The binder covered a patch of helices, loops and an exposed strand edge on a phosphotransferase family protein from Glaesserella. Aliphatic and aromatic side chains lay across this surface, interspersed with lysines and an arginine. The starting design was a 64-residue minibinder with four strands and a helix.

Target sequence: MVSKVIYANKTSALLAWLDGQTPSHFSQPLLEKLADQLACLHRFDWQAVRSTTKLTTLNLAERCQFLWQNLPLETQNSLNFTPPFQQISPYQQAICHHDIHLANLVEQDEKLFLIDWEYAAISDPALELALLFHNNPLSAEQKAFFLARYFAKSGFDPTACVAKMVEYQPEIEKLNRLWFRLSHFFDTIFQT

Starting binder: MVTRRRIDVTGRVPGIRAASVFVIRDEDTGDVISLVFFEDEEGDTDLVAAVPDEESAIELLENL

This is the structural model for those sequences.
Amino acid sequence: MVSKVIYANKTSALLAWLDGQTPSHFSQPLLEKLADQLACLHRFDWQAVRSTTKLTTLNLAERCQFLWQNLPLETQNSLNFTPPFQQISPYQQAICHHDIHLANLVEQDEKLFLIDWEYAAISDPALELALLFHNNPLSAEQKAFFLARYFAKSGFDPTACVAKMVEYQPEIEKLNRLWFRLSHFFDTIFQT
Amino acid sequence: MVTRRRIDVTGRVPGIRAASVFVIRDEDTGDVISLVFFEDEEGDTDLVAAVPDEESAIELLENL
Repeated sequence: MVSKVIYANKTSALLAWLDGQTPSHFSQPLLEKLADQLACLHRFDWQAVRSTTKLTTLNLAERCQFLWQNLPLETQNSLNFTPPFQQISPYQQAICHHDIHLANLVEQDEKLFLIDWEYAAISDPALELALLFHNNPLSAEQKAFFLARYFAKSGFDPTACVAKMVEYQPEIEKLNRLWFRLSHFFDTIFQT
Repeated sequence: MVTRRRIDVTGRVPGIRAASVFVIRDEDTGDVISLVFFEDEEGDTDLVAAVPDEESAIELLENL
């Protein structure tokens, strides 16, 4: 219920400490830093911090099911998809941010800070990469550069991981449409 | 390898009593990332930042 508001307060407190700037575009140095930090994060055994974190495991199919069943019947019938949603076996499990875009990046003294971890979960790095590419206006050349650096640093198998990213893409599109329809439904209710 | 530091920040950030930094060093590559968690006054801990090294995390905590 109020976790988003509480998390926004923690993000605001963090931003009050930072004397840095949100980047205006994805430069090559920014992509290098992001690839390096994500590779390190995704290699890390998240269980080493599990006593401190309250992050839960994300199952994308179950998340889509939950959003879908909370829509009105008329809205459900208007969608061009229905349950069951595809279960996708993860390539790996790691701490994932899930909401990387320029507004959630801060650069200070040429160092990259990832902020606003509101949507973070224990999840598949392949899903993280798919969301990164879905949510940001990266060229094909930028994506290729990013992945080459990321896989060199992480040591993950590029073929297996990219195949998993492709599997996630249609489910990400369904998730986004479900989320859009659900937020419109809530806006309608609150406008009465 | 993972090391942890916890710093009391009561009175410096509204509603936050402590910050914890976990410094993660990848022993194969030598790469480092630090995870910063804020603990509120009820003891609830949330991940709030990832930064590229321990120095950056310490500087963040010192600039309250």

All structures and outcomes here were a model's predictions of the interface, and none was measured in a laboratory. Each variant was made from, and compared with, the best design so far, called the template. Mutations always refer to binder residues.

With E55Q, in the binder's helix, predicted binding was about unchanged. Glutamate had formed a salt bridge with target K111, whereas glutamine found no lasting partner. Binder D53 also paired with that lysine and now rested against it, which may have made the second acid dispensable. The starting design remained the template.

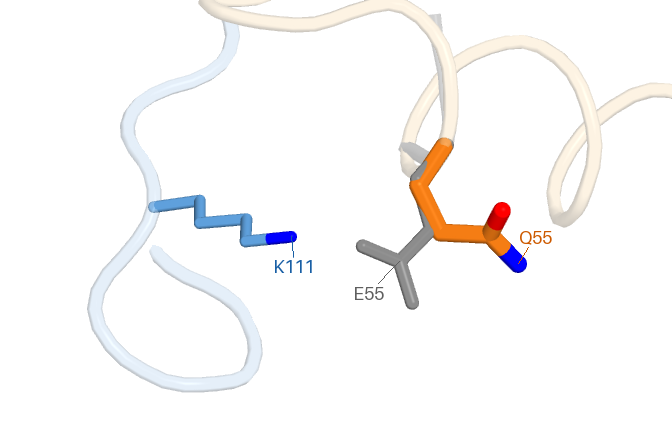
E55Q beside target K111, with the old side chain gray, the new one orange and target residues blue, as in all the close-ups. Dashes in these pictures mark polar contacts in a single prediction; the description keeps to bonds found in a majority of the models.

The loop mutation T29Q came out behind in the prediction. Threonine had made no consistent contact, and glutamine reached far enough to hydrogen-bond with target R43. However, binder D28 lost its salt bridge to that arginine, and binder D40 lost its bridge to target K10. The new hydrogen bond apparently did not repay the loss of charge pairs.

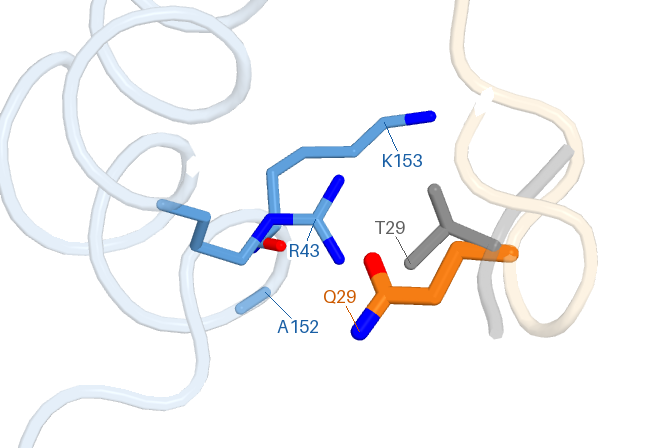
T29Q with target R43, A152 and K153.

L61K, in the helix, made the modelled interaction weaker. Leucine had only grazed target W17, and lysine had no stable contact with the target. The hydrogen bond from binder S56 to target K111 also disappeared. So small a direct contact explained little, though leucine may have helped position the helix.

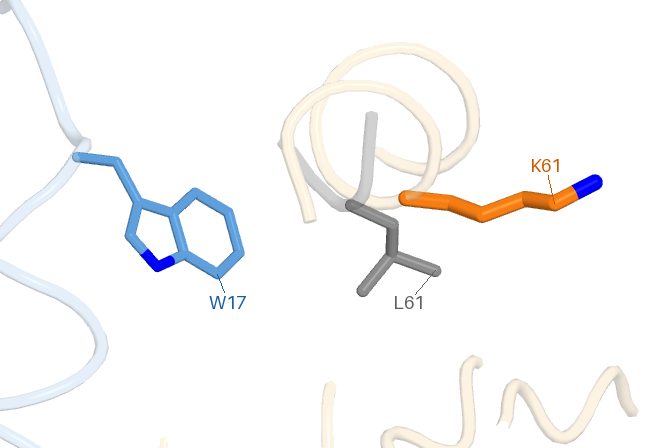
L61K near target W17.

An aromatic residue at the same position, L61Y, also gave weaker predicted binding. Tyrosine did not settle against target W17, and neighbouring binder L60 lost touch with target L18. Since both a charged and an aromatic replacement fell behind without engaging the target, the role of L61 was plausibly structural.

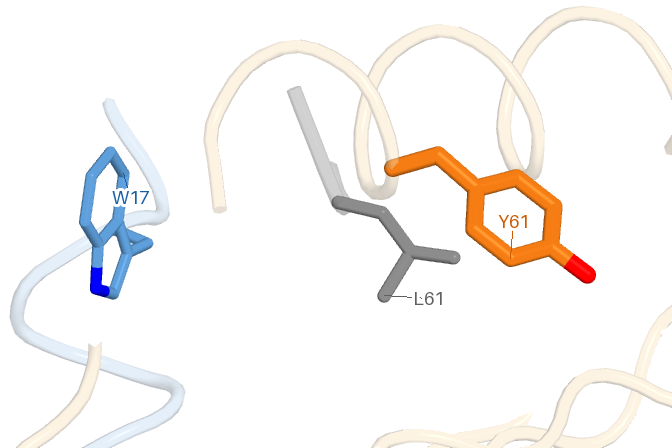
L61Y near target W17.

A variant combining I33R, D40E and S56L was far less likely to bind, by the model. In the template, I33 on the third strand lay against target Q37 and C40, D40 on the same strand paired with target K10, and S56 in the helix hydrogen-bonded to target K111. The variant could not be placed reliably, so its contacts were unknown. Arginine at a partly nonpolar site was one possible cause, but the three effects could not be separated.

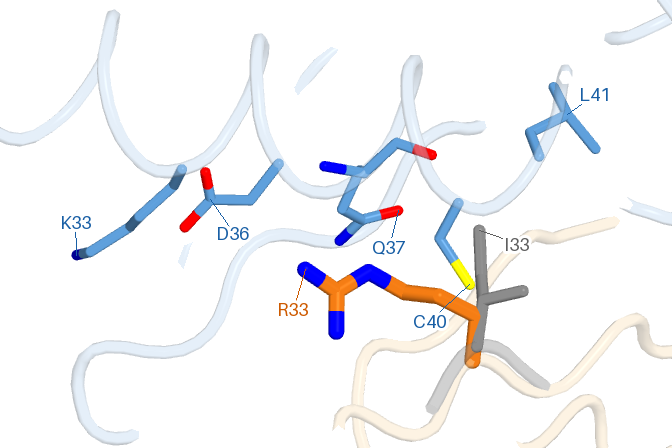
I33R with target K33, D36, Q37, C40 and L41.

I16D, alone, made predicted binding far weaker. This loop isoleucine had leaned on target K10, and with aspartate the model found no convincing arrangement of the complex. An acid near a lysine can look attractive, but lysine also has a long hydrocarbon stem. The result suggested that nonpolar contact with that stem, or support for the binder's own loop, mattered more here.

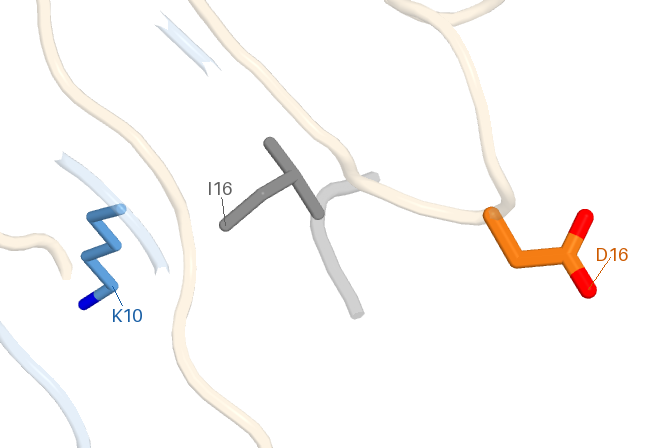
I16D near target K10, with the variant laid onto the earlier design's pose.

A49W, on the fourth strand, fell behind the template in the prediction. Alanine had brushed target L14, L114 and W117, and the much larger tryptophan still made only glancing contact, with target L114, I115 and W117. Some contacts formed elsewhere, but binder F38 left target L14, D40 lost its salt bridge to target K10, and D46 left target Y7. The ring seemed to shift the interface without finding a pocket.

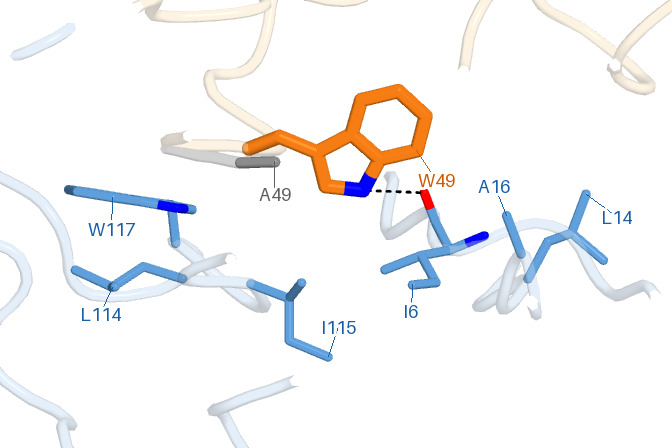
A49W among target I6, L14, A16, L114, I115 and W117.

Together, D28E, L47R and L60Y left the design far less likely to bind, by the model. Loop residue D28 had paired with target R43. L47, on the fourth strand, had lain against target W117 and hydrogen-bonded through its backbone to target Y7, while L60 in the helix had met target L14, W17 and L18. No dependable complex emerged. Altering two hydrophobic contacts may have been costly, though no single mutation could be blamed.

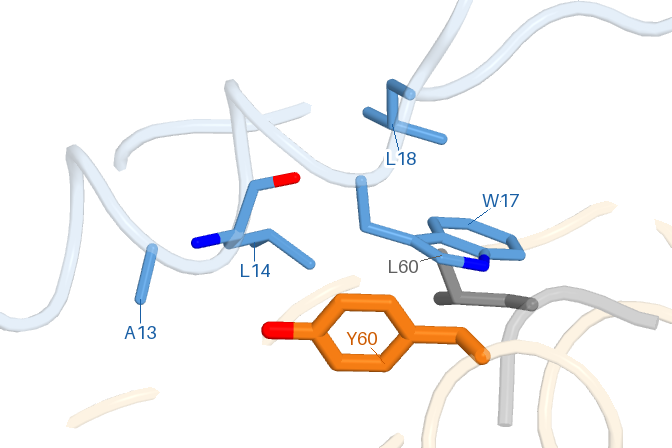
L60Y with target A13, L14, W17 and L18.

The modelled interaction got weaker with S56V. Valine exchanged serine's hydrogen bond to target K111 for nonpolar contact with K111 and F113, while binder L60 drew away from target L18. The hydroxyl may have been worth more than the added surface, and a β-branched residue is also an awkward fit in a helix.

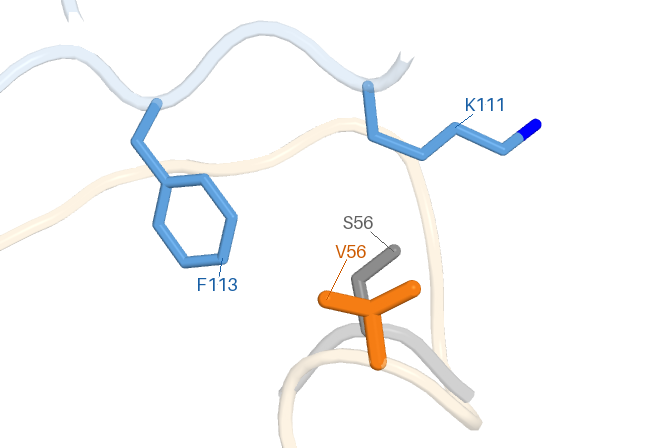
S56V beside target K111 and F113.

V48M, on the fourth strand, gave stronger predicted binding. Valine had sat near much of the target, including Y7, K10, L14 and W117, while touching it only lightly. Methionine made firm contact with Y7, K10 and T11 on one target helix. Its longer, flexible side chain probably filled space that valine could not reach. This variant became the template.

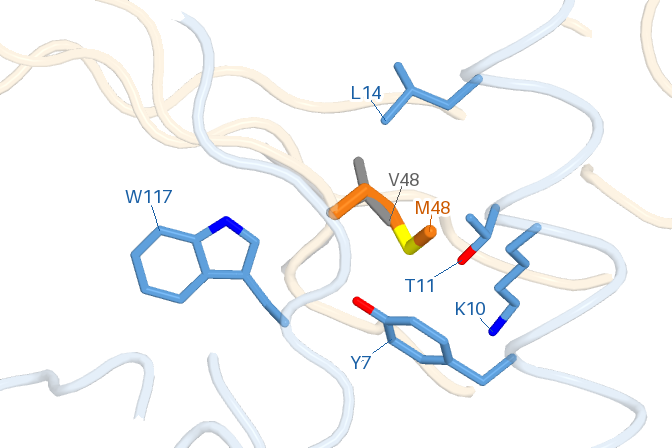
V48M among target Y7, K10, T11, L14 and W117.

The combination of I16D, L35K and D40E came out far behind in the prediction. In the template, I16 and D40 both engaged target K10, and L35 on the third strand met target L41. The model could not dock the variant with any certainty. I16D had already caused a similar loss alone, so this said little about the other two mutations.

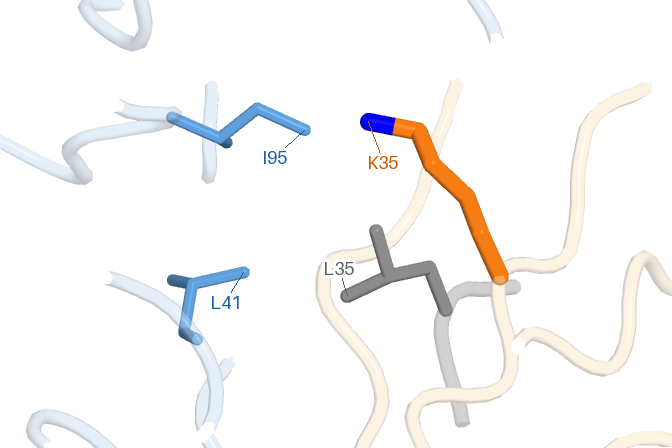
L35K near target L41 and I95, with the variant laid onto the earlier design's pose.

I24Q, on the second strand, strengthened the modelled interaction. Isoleucine had rested on target F44. Glutamine kept that contact and added hydrogen bonds to the target backbone at R43 and D45, so its stem and amide both seemed well matched to the site. Nearby, binder L35 moved from target L41 to F44, and binder T45 gained a backbone hydrogen bond to target T53. The new template carried V48M and I24Q.

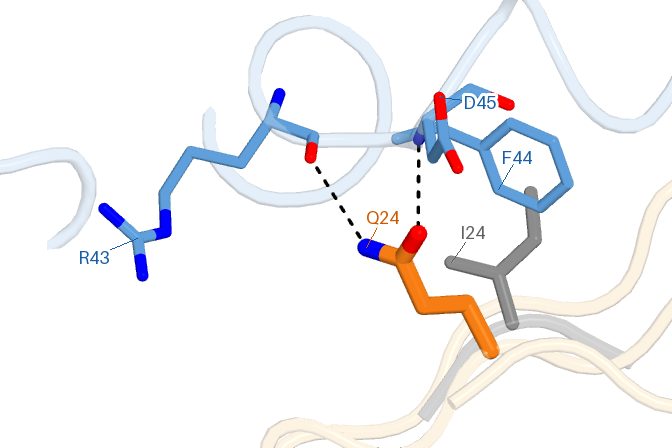
I24Q with target R43, F44 and D45.

V51S, on the fourth strand, left predicted binding essentially level. Serine lay against target F113 as valine had, and a few contacts changed elsewhere, including the loss of two to target Q37. The position evidently tolerated a small polar residue, but the template kept its valine.

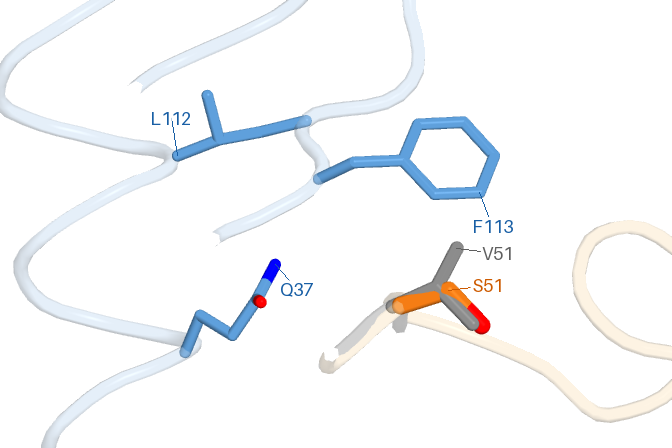
V51S near target Q37, L112 and F113.

A variant with F22L, A49S and A50S was more likely to bind, by the model. On the second strand, leucine preserved phenylalanine's contacts with target V49 and T52. On the fourth, S49 hydrogen-bonded to the backbone of target L114, which alanine had only skimmed. S50 retained the backbone pairing with L114 and the contact with target W117, and it bonded to target Q37, previously reached through alanine's backbone. Binder R4 also gained a hydrogen bond to target T52. Small hydroxyl groups plausibly suited this strand edge, where tryptophan had not, but the credit belonged to the set. All three mutations entered the template.

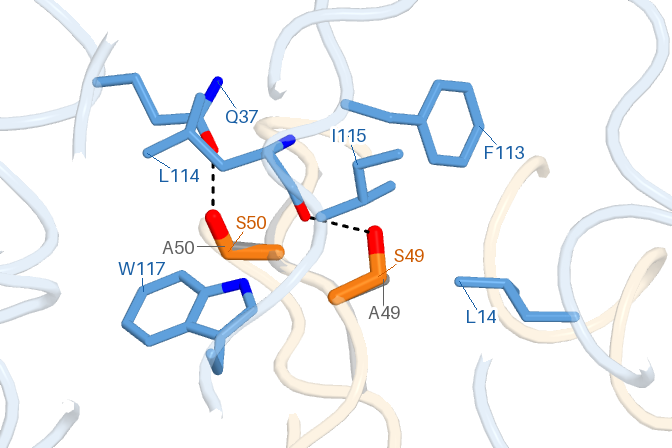
A49S and A50S with target L14, Q37, F113, L114, I115 and W117.

Predicted binding was far weaker with D31A, L47S and E59L. On the third strand, alanine gave up the salt bridge to target K153 and most of the contact with target C40. S47 lost leucine's contact with target W117 and the backbone hydrogen bond to target Y7, only skirting K10 and T11. In the helix, L59 hardly reached target W17, on which glutamate had rested. Each site lost something, and their shares of the damage were unresolved.

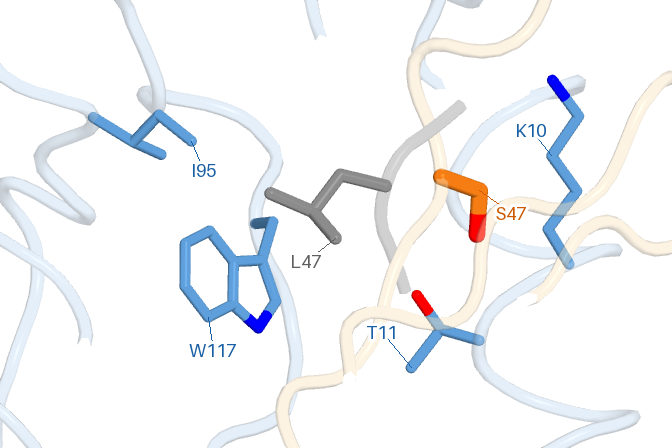
L47S with target K10, T11, I95 and W117.

I33W put the design far behind in the prediction. Isoleucine had fitted against target C40, L41 and F44, whereas tryptophan met Q37 and C40 and missed the two larger hydrophobic residues. Despite some gains elsewhere, the backbone hydrogen bond between binder S50 and target L114 was lost. The ring was probably too bulky for the site and disturbed the strand pairing. The template stayed as it was.

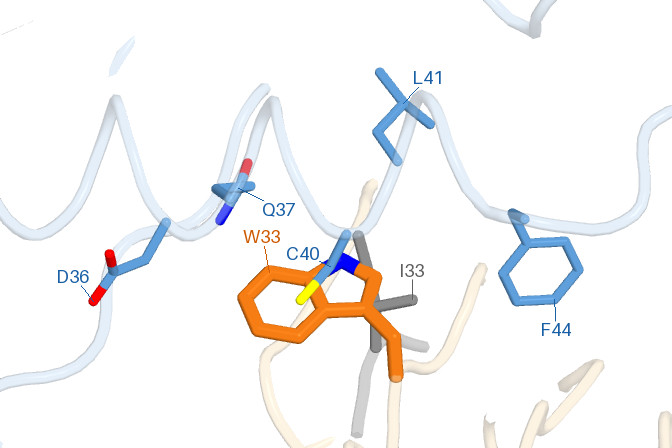
I33W with target D36, Q37, C40, L41 and F44.

The best design overall carried F22L, I24Q, V48M, A49S and A50S. Its predicted binding was far stronger than that of the starting design, and the model was confident of its interface.

Final binder: MVTRRRIDVTGRVPGIRAASVLVQRDEDTGDVISLVFFEDEEGDTDLMSSVPDEESAIELLENL

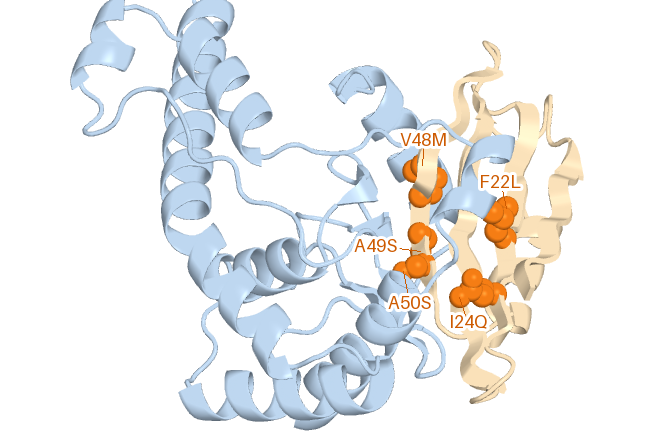
The whole final complex, with the target pale blue, the binder pale orange and side chains that differ from the start shown as orange spheres.

The predictions favored a binder whose fourth strand paired with the target backbone at L114 and reached the helix bearing Y7, K10 and T11. Along that strand they favored methionine at 48, leucine at 47 against target W117, and serines at 49 and 50, although the serines were tested only together with F22L. Around target C40, L41 and F44, they favored isoleucine at binder position 33 and glutamine at 24, whose amide could reach the target backbone. Binder I16 beside target K10, S56 and L61 were best left alone. The final design also kept L60 against target L14 and W17, and acids facing target K10, R43, K111 and K153, while positions 51 and 55 tolerated the polar replacements tried. The predictions argued against tryptophan at 33 or 49, aspartate at 16, and new contacts gained at the expense of established salt bridges or backbone pairing.